# Reading side-chain changes in a minibinder for ammonia monooxygenase

The target is a bacterial ammonia monooxygenase, or possibly one domain of it.

Target sequence: MVKRVHFYPDHDFPGEGVYSVFCPGCKCDHPFRVGKSRNLPNWSFNGDMEKPTFSPSMLVNKDRPGGRCHSYVENGEIRFLSDCFHDLKGMTVELPEMDDDGDPVLNLQKGEG

Starting minibinder: QPPDYAKMSPEQKIRAVLKYRYKLEKAKKAGDEAEIRKWRRLLDLLLEQGIRKQGMSVEELWKNFGPEPQ

Folding the sequences together gives this model.
């Protein structure tokens, strides 16, 4: 199994937390809150740590110049919409593997792929 | 030692909060007092210097991420 999501448990609300994936476009994590909204953004998650699906889309930094990333995470892939401000806009790529510390495993030459 | 908080994006700040808290909890489970002190200090600095002193809260940082039904 290739883990593509890392879970950060909420210490105040057992069973809730943040599921994080590494965005190769932003070169940073996209955090998906799953659980009660508590007046914060939330997503639905299919529970698949290898081939995650989150819904709806993730929109990061909507109004920040040069920082917008707009994507769907579906079956372990990230599909970037054309309004992203990075070099993977409009592309679909496989999410990187995440290690046990929540860091991406970036094997640039010989990925399992 | 601490990052330049003024240059961190909201993504980087939320990632740091999640990571530092995760590392702190991992250290607590292991009973590793040195790691507990390290990550508690780093988390406290991030929350104070990287977020509160910048005029923000963790809740406000989360507003930089949103579901967008399409």
């Amino acid at each position: 199994m290739v883990k593509r999501v890392h879970f950060y448990p909420d210490h105040d609300f057992p069973g809730e937390g943040v599921y994080s994936v590494f965005c190769p476009g932003c070169k940073c994590d996209h955090p998906f809150r799953v659980g009660k909204s508590r007046n914060l953004p939330n997503w639905s998650f299919n529970g698949d740590m290898e081939k995650p699906t989150f819904s709806p889309s993730m929109l990061v930094n909507k109004d920040r110049p040069g920082g917008r990333c707009h994507s769907y995470v579906e079956n372990g892939e990230i599909r970037f919409l054309s309004d992203c401000f990075h070099d993977l806009k409009g592309m679909t790529v496989e999410l990187p593997e995440m290690d046990d510390d929540g860091d991406p495993v970036l094997n640039l030459q010989k990925g399992e792929g | 030692q601490p990052p330049d908080y003024a240059k961190m994006s909201p993504e980087q700040k939320i990632r740091a909060v999640l990571k530092y808290r995760y590392k702190l909890e991992k250290a607590k489970k292991a009973g590793d007092e040195a790691e507990i002190r390290k990550w508690r200090r780093l988390l406290d600095l991030l929350l104070e210097q990287g977020i509160r002193k910048q005029g923000m809260s963790v809740e406000e940082l989360w507003k930089n991420f949103g579901p967008e039904p399409q």

All structures here are computer models, and every effect on binding is predicted from them rather than measured.

## 1. What does Y22Q do in the first helix?

Prediction: The replacement is neutral. The binder's Tyr22 lies against the target's His6 and Tyr8 and hydrogen bonds to the backbone of Asp100. Glutamine still touches Tyr8, and it hydrogen bonds to His6 and the Asp101 backbone. These polar contacts may make up for the missing ring. The starting design remains the parent.

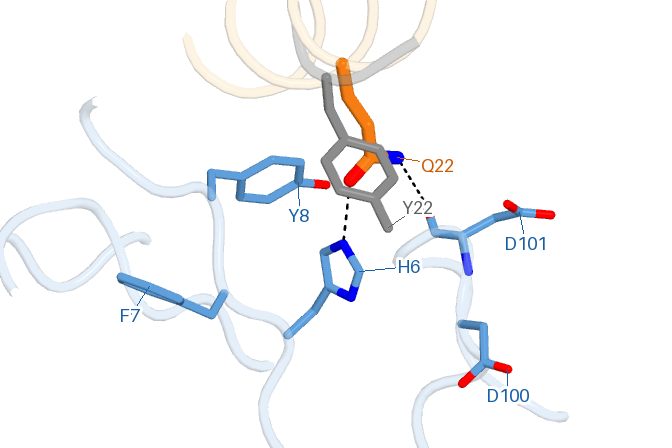
Y22Q near the target's His6, Tyr8, Asp100 and Asp101, with the old side chain gray, the new one orange and target residues blue. Only one of the repeated predictions is pictured each time, with dashes for its possible hydrogen bonds; the text follows the consensus of the predictions, so the two can differ.

## 2. How does L18M compare with the parent?

Prediction: Computed binding goes down. Leu18, in the binder's first helix, rests on the target's Tyr8 and Val18. Methionine keeps both and reaches Pro31, but the binder's Ile14 loses its own contact with that proline. The longer, more flexible chain may displace its neighbor while fitting less snugly than leucine.

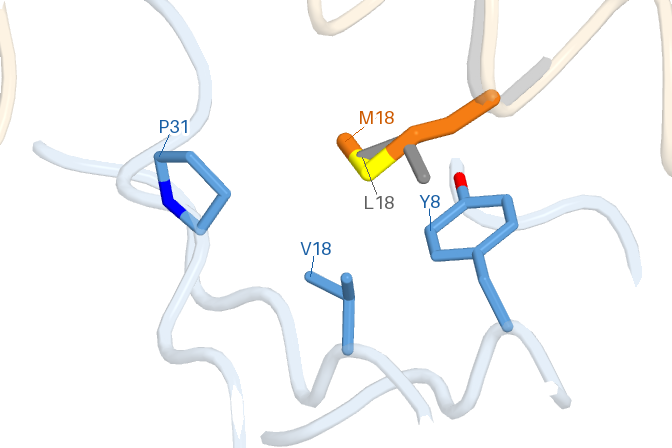
L18M with the target's Tyr8, Val18 and Pro31.

## 3. What happens with G66T in the binder's strand?

Prediction: The effect is positive, and this design becomes the parent. Glycine and threonine both make a backbone hydrogen bond with the target's Leu59, so local contacts do not explain the gain. Threonine is branched at its beta carbon and favors extended conformations, so it plausibly steadies the strand in its pairing geometry.

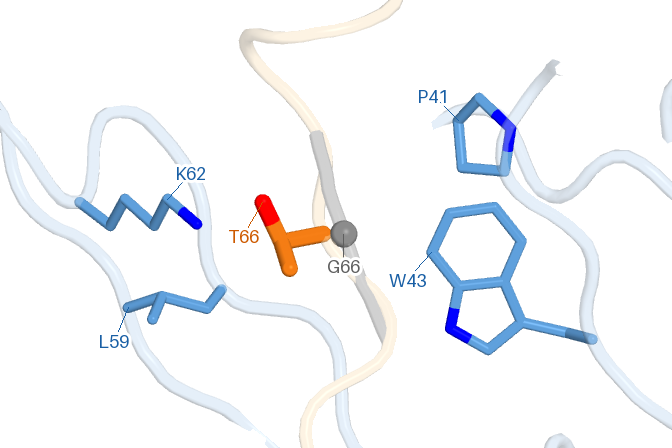
G66T among the target's Pro41, Trp43, Leu59 and Lys62.

## 4. Does the charge reversal E68K matter?

Prediction: Computed binding is essentially unchanged, and the parent stays. At the end of the binder's strand, Glu68 hydrogen bonds through its backbone to the target's Ser57 and leans on Leu59. Lysine does the same, which suggests that the backbone and the side chain's nonpolar stem matter more than its charge.

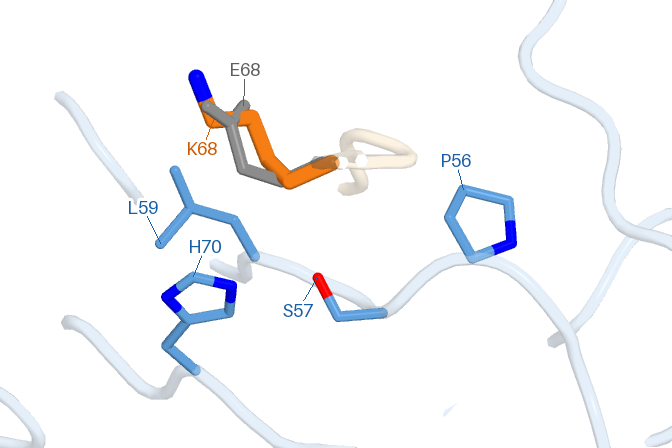
E68K beside the target's Pro56, Ser57, Leu59 and His70.

## 5. How does E11N/Y22L/P67V fare?

Prediction: The combination is strongly deleterious. In the first helix, Asn11 trades glutamate's contacts with the target's Val60 and Asn61 for Cys28 and the Asp29 backbone. Leu22 loses His6 and the hydrogen bond to Asp100, while Val67 in the strand keeps proline's partners. The binder's Lys19 and Lys23 also lose their salt bridges to the target's Asp103 and Asp101. A shifted helix could contribute, but no single replacement can be blamed.

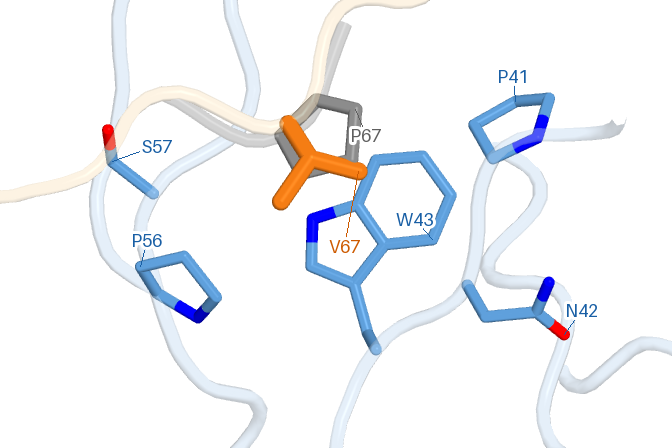
P67V with the target's Pro41, Trp43 and Pro56.

## 6. What is the effect of R15M/K19A/T66F?

Prediction: Computed binding falls sharply. Arg15 in the first helix forms salt bridges with the target's Asp29 and Asp103, and Lys19 also pairs with Asp103. Uncharged methionine and alanine can do neither. In the strand, Phe66 reaches the target's Pro31, Pro41 and Trp43 but loses the backbone bond to Leu59. The new nonpolar contacts appear to be a poor exchange for charge pairing and strand pairing.

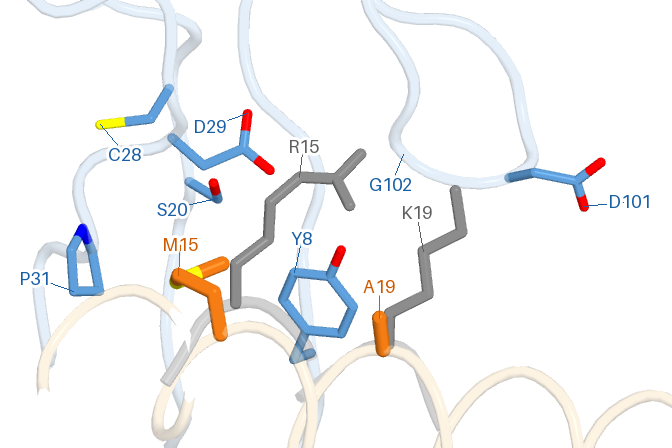
R15M and K19A near the target's Tyr8, Asp29, Pro31 and Asp101.

## 7. Where does K19Y/E25S/F65Q lead?

Prediction: The effect is strongly negative, and the model cannot place the binder reliably, so the new contacts are unknown. In the parent's first helix, Lys19 pairs with the target's Asp103 and Glu25 hydrogen bonds to His11. Phe65 in the strand covers the target's Pro31, Met58 and Val60. Polar glutamine seems ill suited to that hydrophobic patch, though the other replacements may share responsibility.

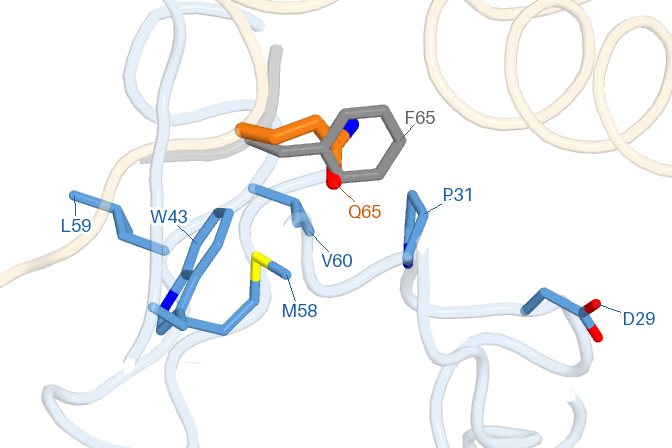
F65Q with the target's Pro31, Met58 and Val60.

## 8. What does E59Q/W62F/F65Y change?

Prediction: Computed binding goes down steeply. Trp62, in the binder's third helix, spans the target's Val18, Pro31, Arg33, Leu40 and Pro41, whereas phenylalanine reaches only Val18 and Pro31. Nearby Gln59 still touches the target's Leu40. Tyr65 keeps phenylalanine's partners and adds His30. The smaller ring at 62 is a likely cause, although putting a hydroxyl into the hydrophobic site at 65 could also be costly.

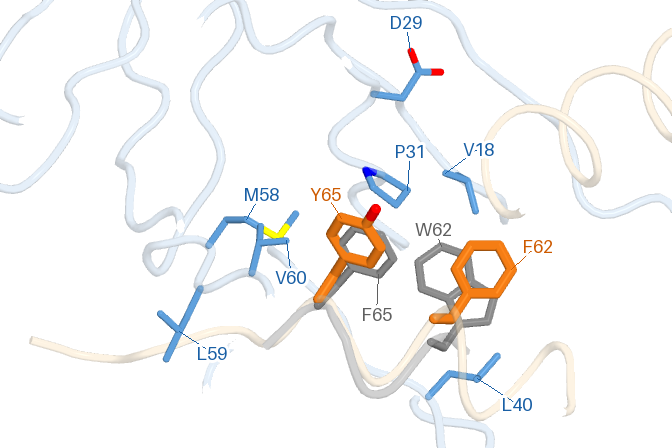
F65Y and W62F near the target's Val18, Pro31, Leu40, Met58 and Val60.

## 9. What comes of E11R/L18M/P69A?

Prediction: The design is deleterious relative to the parent. Arg11 lies along the target's Cys26, Cys28 and Val60 but lacks glutamate's hydrogen bond to Asn61. Met18 again extends to Pro31, and position 69, in the binder's tail, only grazes the target's Pro56 as either residue. L18M alone lowered computed binding in design 2, so it may account for the decline here.

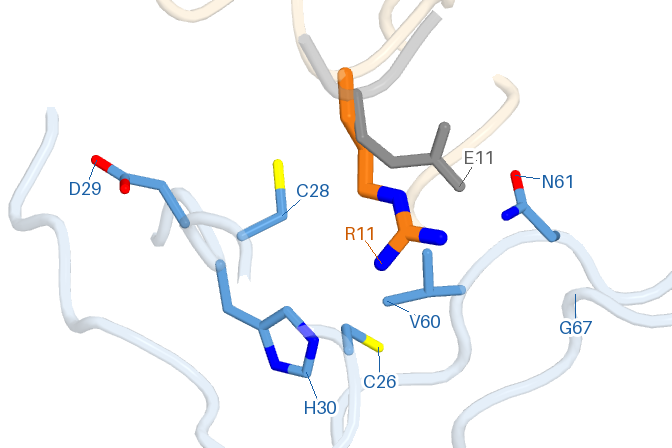
E11R near the target's Cys26, Cys28, Val60 and Asn61.

## 10. How does the first helix respond to I14G/L18I/K23R?

Prediction: The effect is large and negative. Gly14 has no side chain to meet the target's Pro31, and glycine tends to destabilize helices. Ile18 touches Pro31 but lets go of Val18. Arg23, though still positive, does not keep lysine's salt bridge with the target's Asp101, and the binder's Arg15 loses its salt bridges too. Together these losses suggest a poorly seated helix.

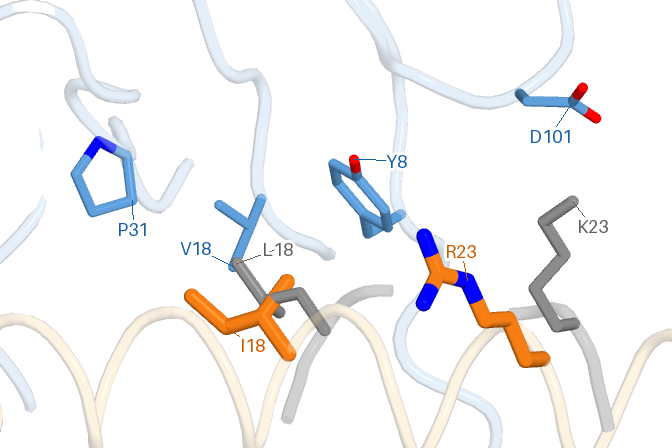
L18I and K23R with the target's Tyr8, Val18, Pro31 and Asp101.

## 11. What does L18A do on its own?

Prediction: Computed binding drops substantially. Alanine still touches the target's Tyr8 but cannot reach Val18, and farther along the helix Lys26 loses its salt bridge to the target's Asp101. The short side chain probably leaves a hydrophobic gap. Since the longer methionine was also unfavorable, this site seems to select for leucine's size and shape.

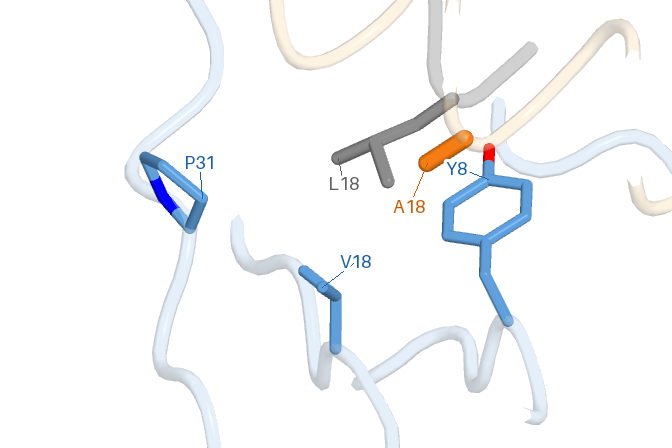
L18A with the target's Tyr8, Val18 and Pro31.

## 12. Does the charge reversal R21E matter?

Prediction: The replacement is neutral and is not carried forward. Position 21 lies in the binder's first helix, but neither arginine nor glutamate makes a lasting contact with the target. That probably explains why either charge is tolerated.

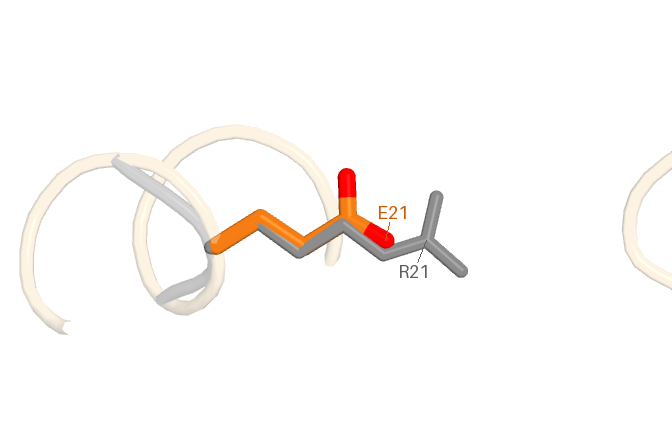
R21E, with no target residue close enough to be drawn.

## 13. How does E25L/W62Q/E68Y fare?

Prediction: The combination is strongly deleterious. Leu25 cannot make glutamate's hydrogen bond to the target's His11. Gln62 loses Val18 and Pro31 and only brushes Arg33, Leu40 and Pro41. Tyr68 preserves the bonds to the target's Ser57 and adds contact with His70. As in design 8, losing the broad tryptophan ring is a plausible cause, but neither design isolates it.

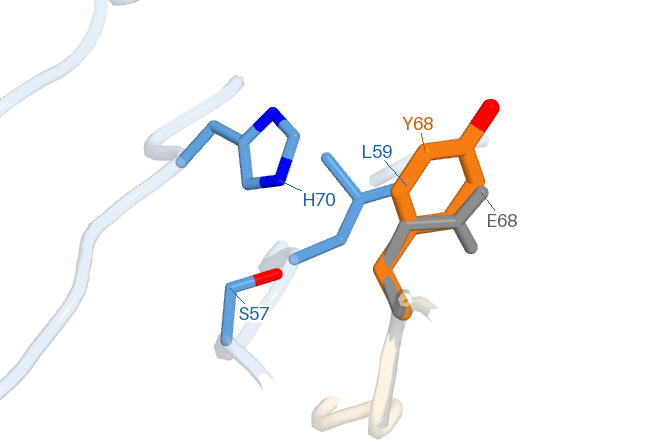
E68Y beside the target's Ser57, Leu59 and His70.

## 14. What is the effect of Y22D?

Prediction: Computed binding holds about level, and the parent stays. Aspartate gives up tyrosine's contacts with the target's His6, Tyr8, Pro9 and Asp100, and hydrogen bonds to His11 instead. The binder's Lys19 and Lys26 also lose salt bridges. The contacts alone would not suggest so mild an outcome, but it agrees with Y22Q: the ring at 22 appears dispensable.

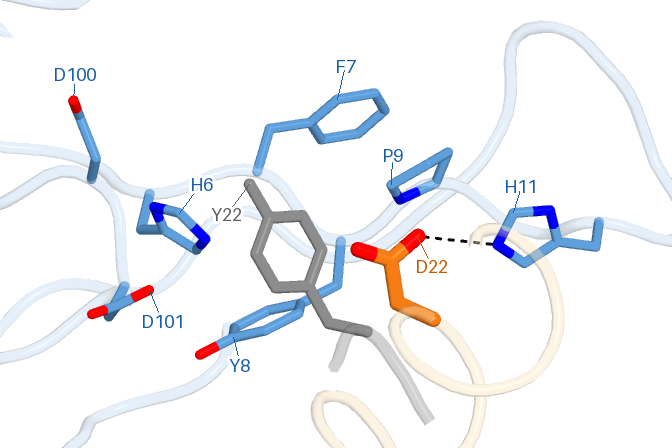
Y22D near the target's His6, Tyr8, Pro9, His11 and Asp100.

## 15. What does P67V do on its own?

Prediction: The effect is negative. In the binder's strand, both proline and valine sit against the target's Pro41, Trp43 and Pro56. With the same partners, the difference may lie in how proline's ring restrains the backbone or fits against the tryptophan. The decline is smaller than in design 5, suggesting that E11N, Y22L or both added to the loss there.

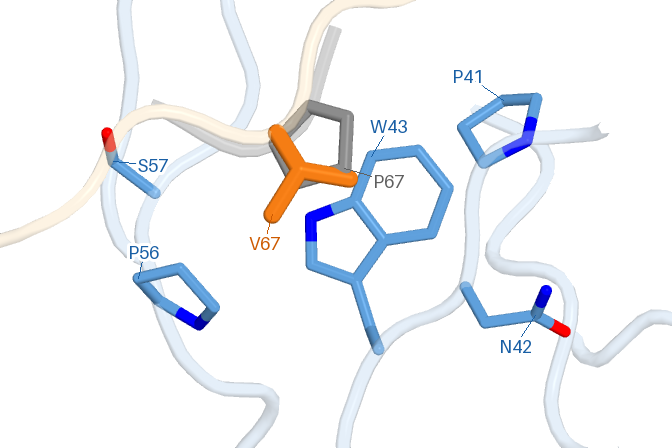
P67V with the target's Pro41, Trp43 and Pro56.

## 16. How does the first helix respond to I14M/R21E/E25R?

Prediction: Computed binding goes up, and this design becomes the parent. Met14 keeps the contact with the target's Pro31, Glu21 stays clear of the target, and Arg25 hydrogen bonds to His11 as glutamate did. The binder's Gln12 now touches the target's Cys28, and Arg15 bonds to the Gly102 backbone, though that bond also appeared in unfavorable designs. The contacts offer no clear explanation. R21E was neutral alone, which points to the other replacements or to a joint effect.

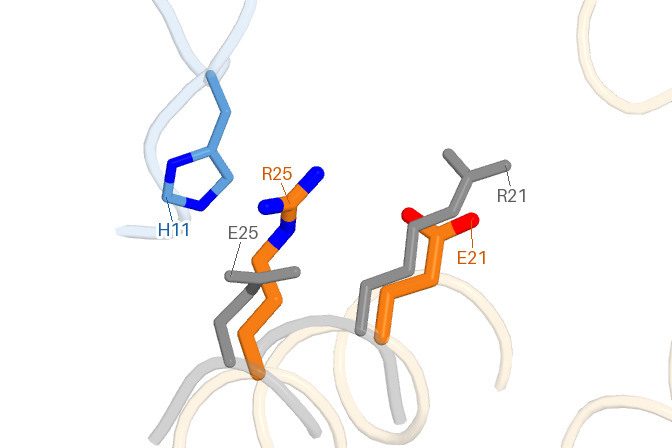
E25R and R21E, with the target's His11.

## 17. What comes of Y22W/Q49R/E68K?

Prediction: The design is neutral, so the parent stays. Trp22 keeps the target's His6 and Tyr8 and touches Asp101, but loses the hydrogen bond to Asp100. Position 49, in the binder's second helix, is away from the interface as either residue. Lys68 retains the target's Ser57, Leu59 and His70. This fits the tolerance already seen at 22 and 68.

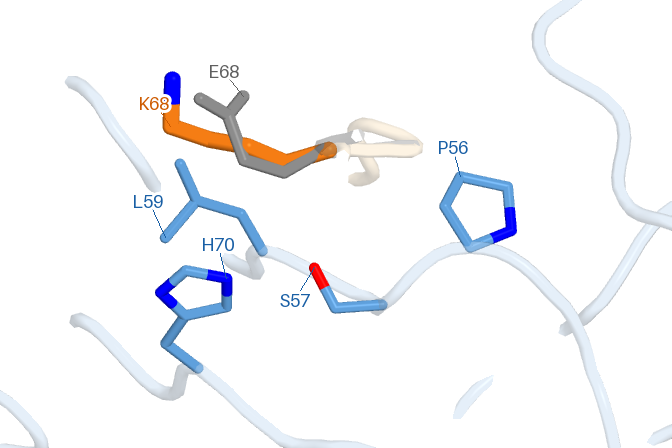
E68K beside the target's Pro56, Ser57, Leu59 and His70.

## What does this target want from a binder?

The best design is design 16, which carries I14M/R21E/E25R/G66T. Its computed binding is far better than that of the starting design, and its interface is modelled with confidence.

Final sequence: QPPDYAKMSPEQKMRAVLKYEYKLRKAKKAGDEAEIRKWRRLLDLLLEQGIRKQGMSVEELWKNFTPEPQ

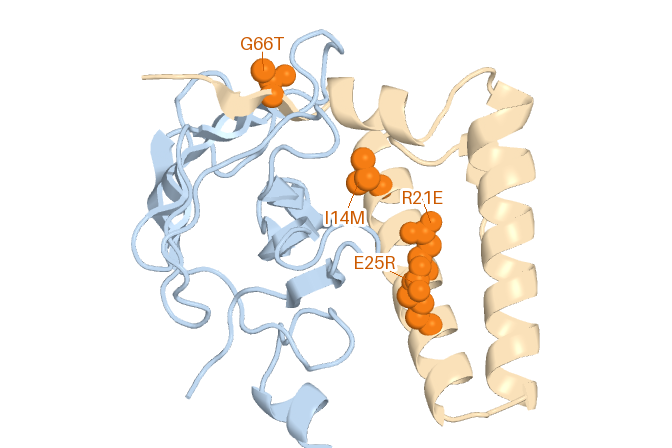
The final complex, with the target pale blue, the binder pale orange and side chains that differ from the start as orange spheres.

The predictions favor a strand that pairs through its backbone with the target's Ser57, Leu59 and Asn61. Threonine is preferred to glycine at binder position 66, and proline to valine at 67, beside the target's Trp43.

They also favor closely fitted hydrophobic side chains. The clearest case is the binder's Leu18, against the target's Tyr8 and Val18. Trp62, Phe65 and Met14 gather around the target's Pro31, though these positions were changed only in combinations.

Facing the target's Asp29, Asp101 and Asp103, the favored designs keep the positive Arg15, Lys19, Lys23 and Lys26, although design 14 shows that some of their salt bridges can lapse. They also keep a long polar side chain at 25 for the target's His11, and Glu11 for its Asn61. Binder positions 21, 22 and 68 leave room for variation.

The predictions argue against resizing Leu18 or swapping Pro67 for valine. With less certainty about each individual cause, they also disfavor shrinking Trp62, making position 65 more polar, putting glycine at 14, or removing the charges at 15 and 19.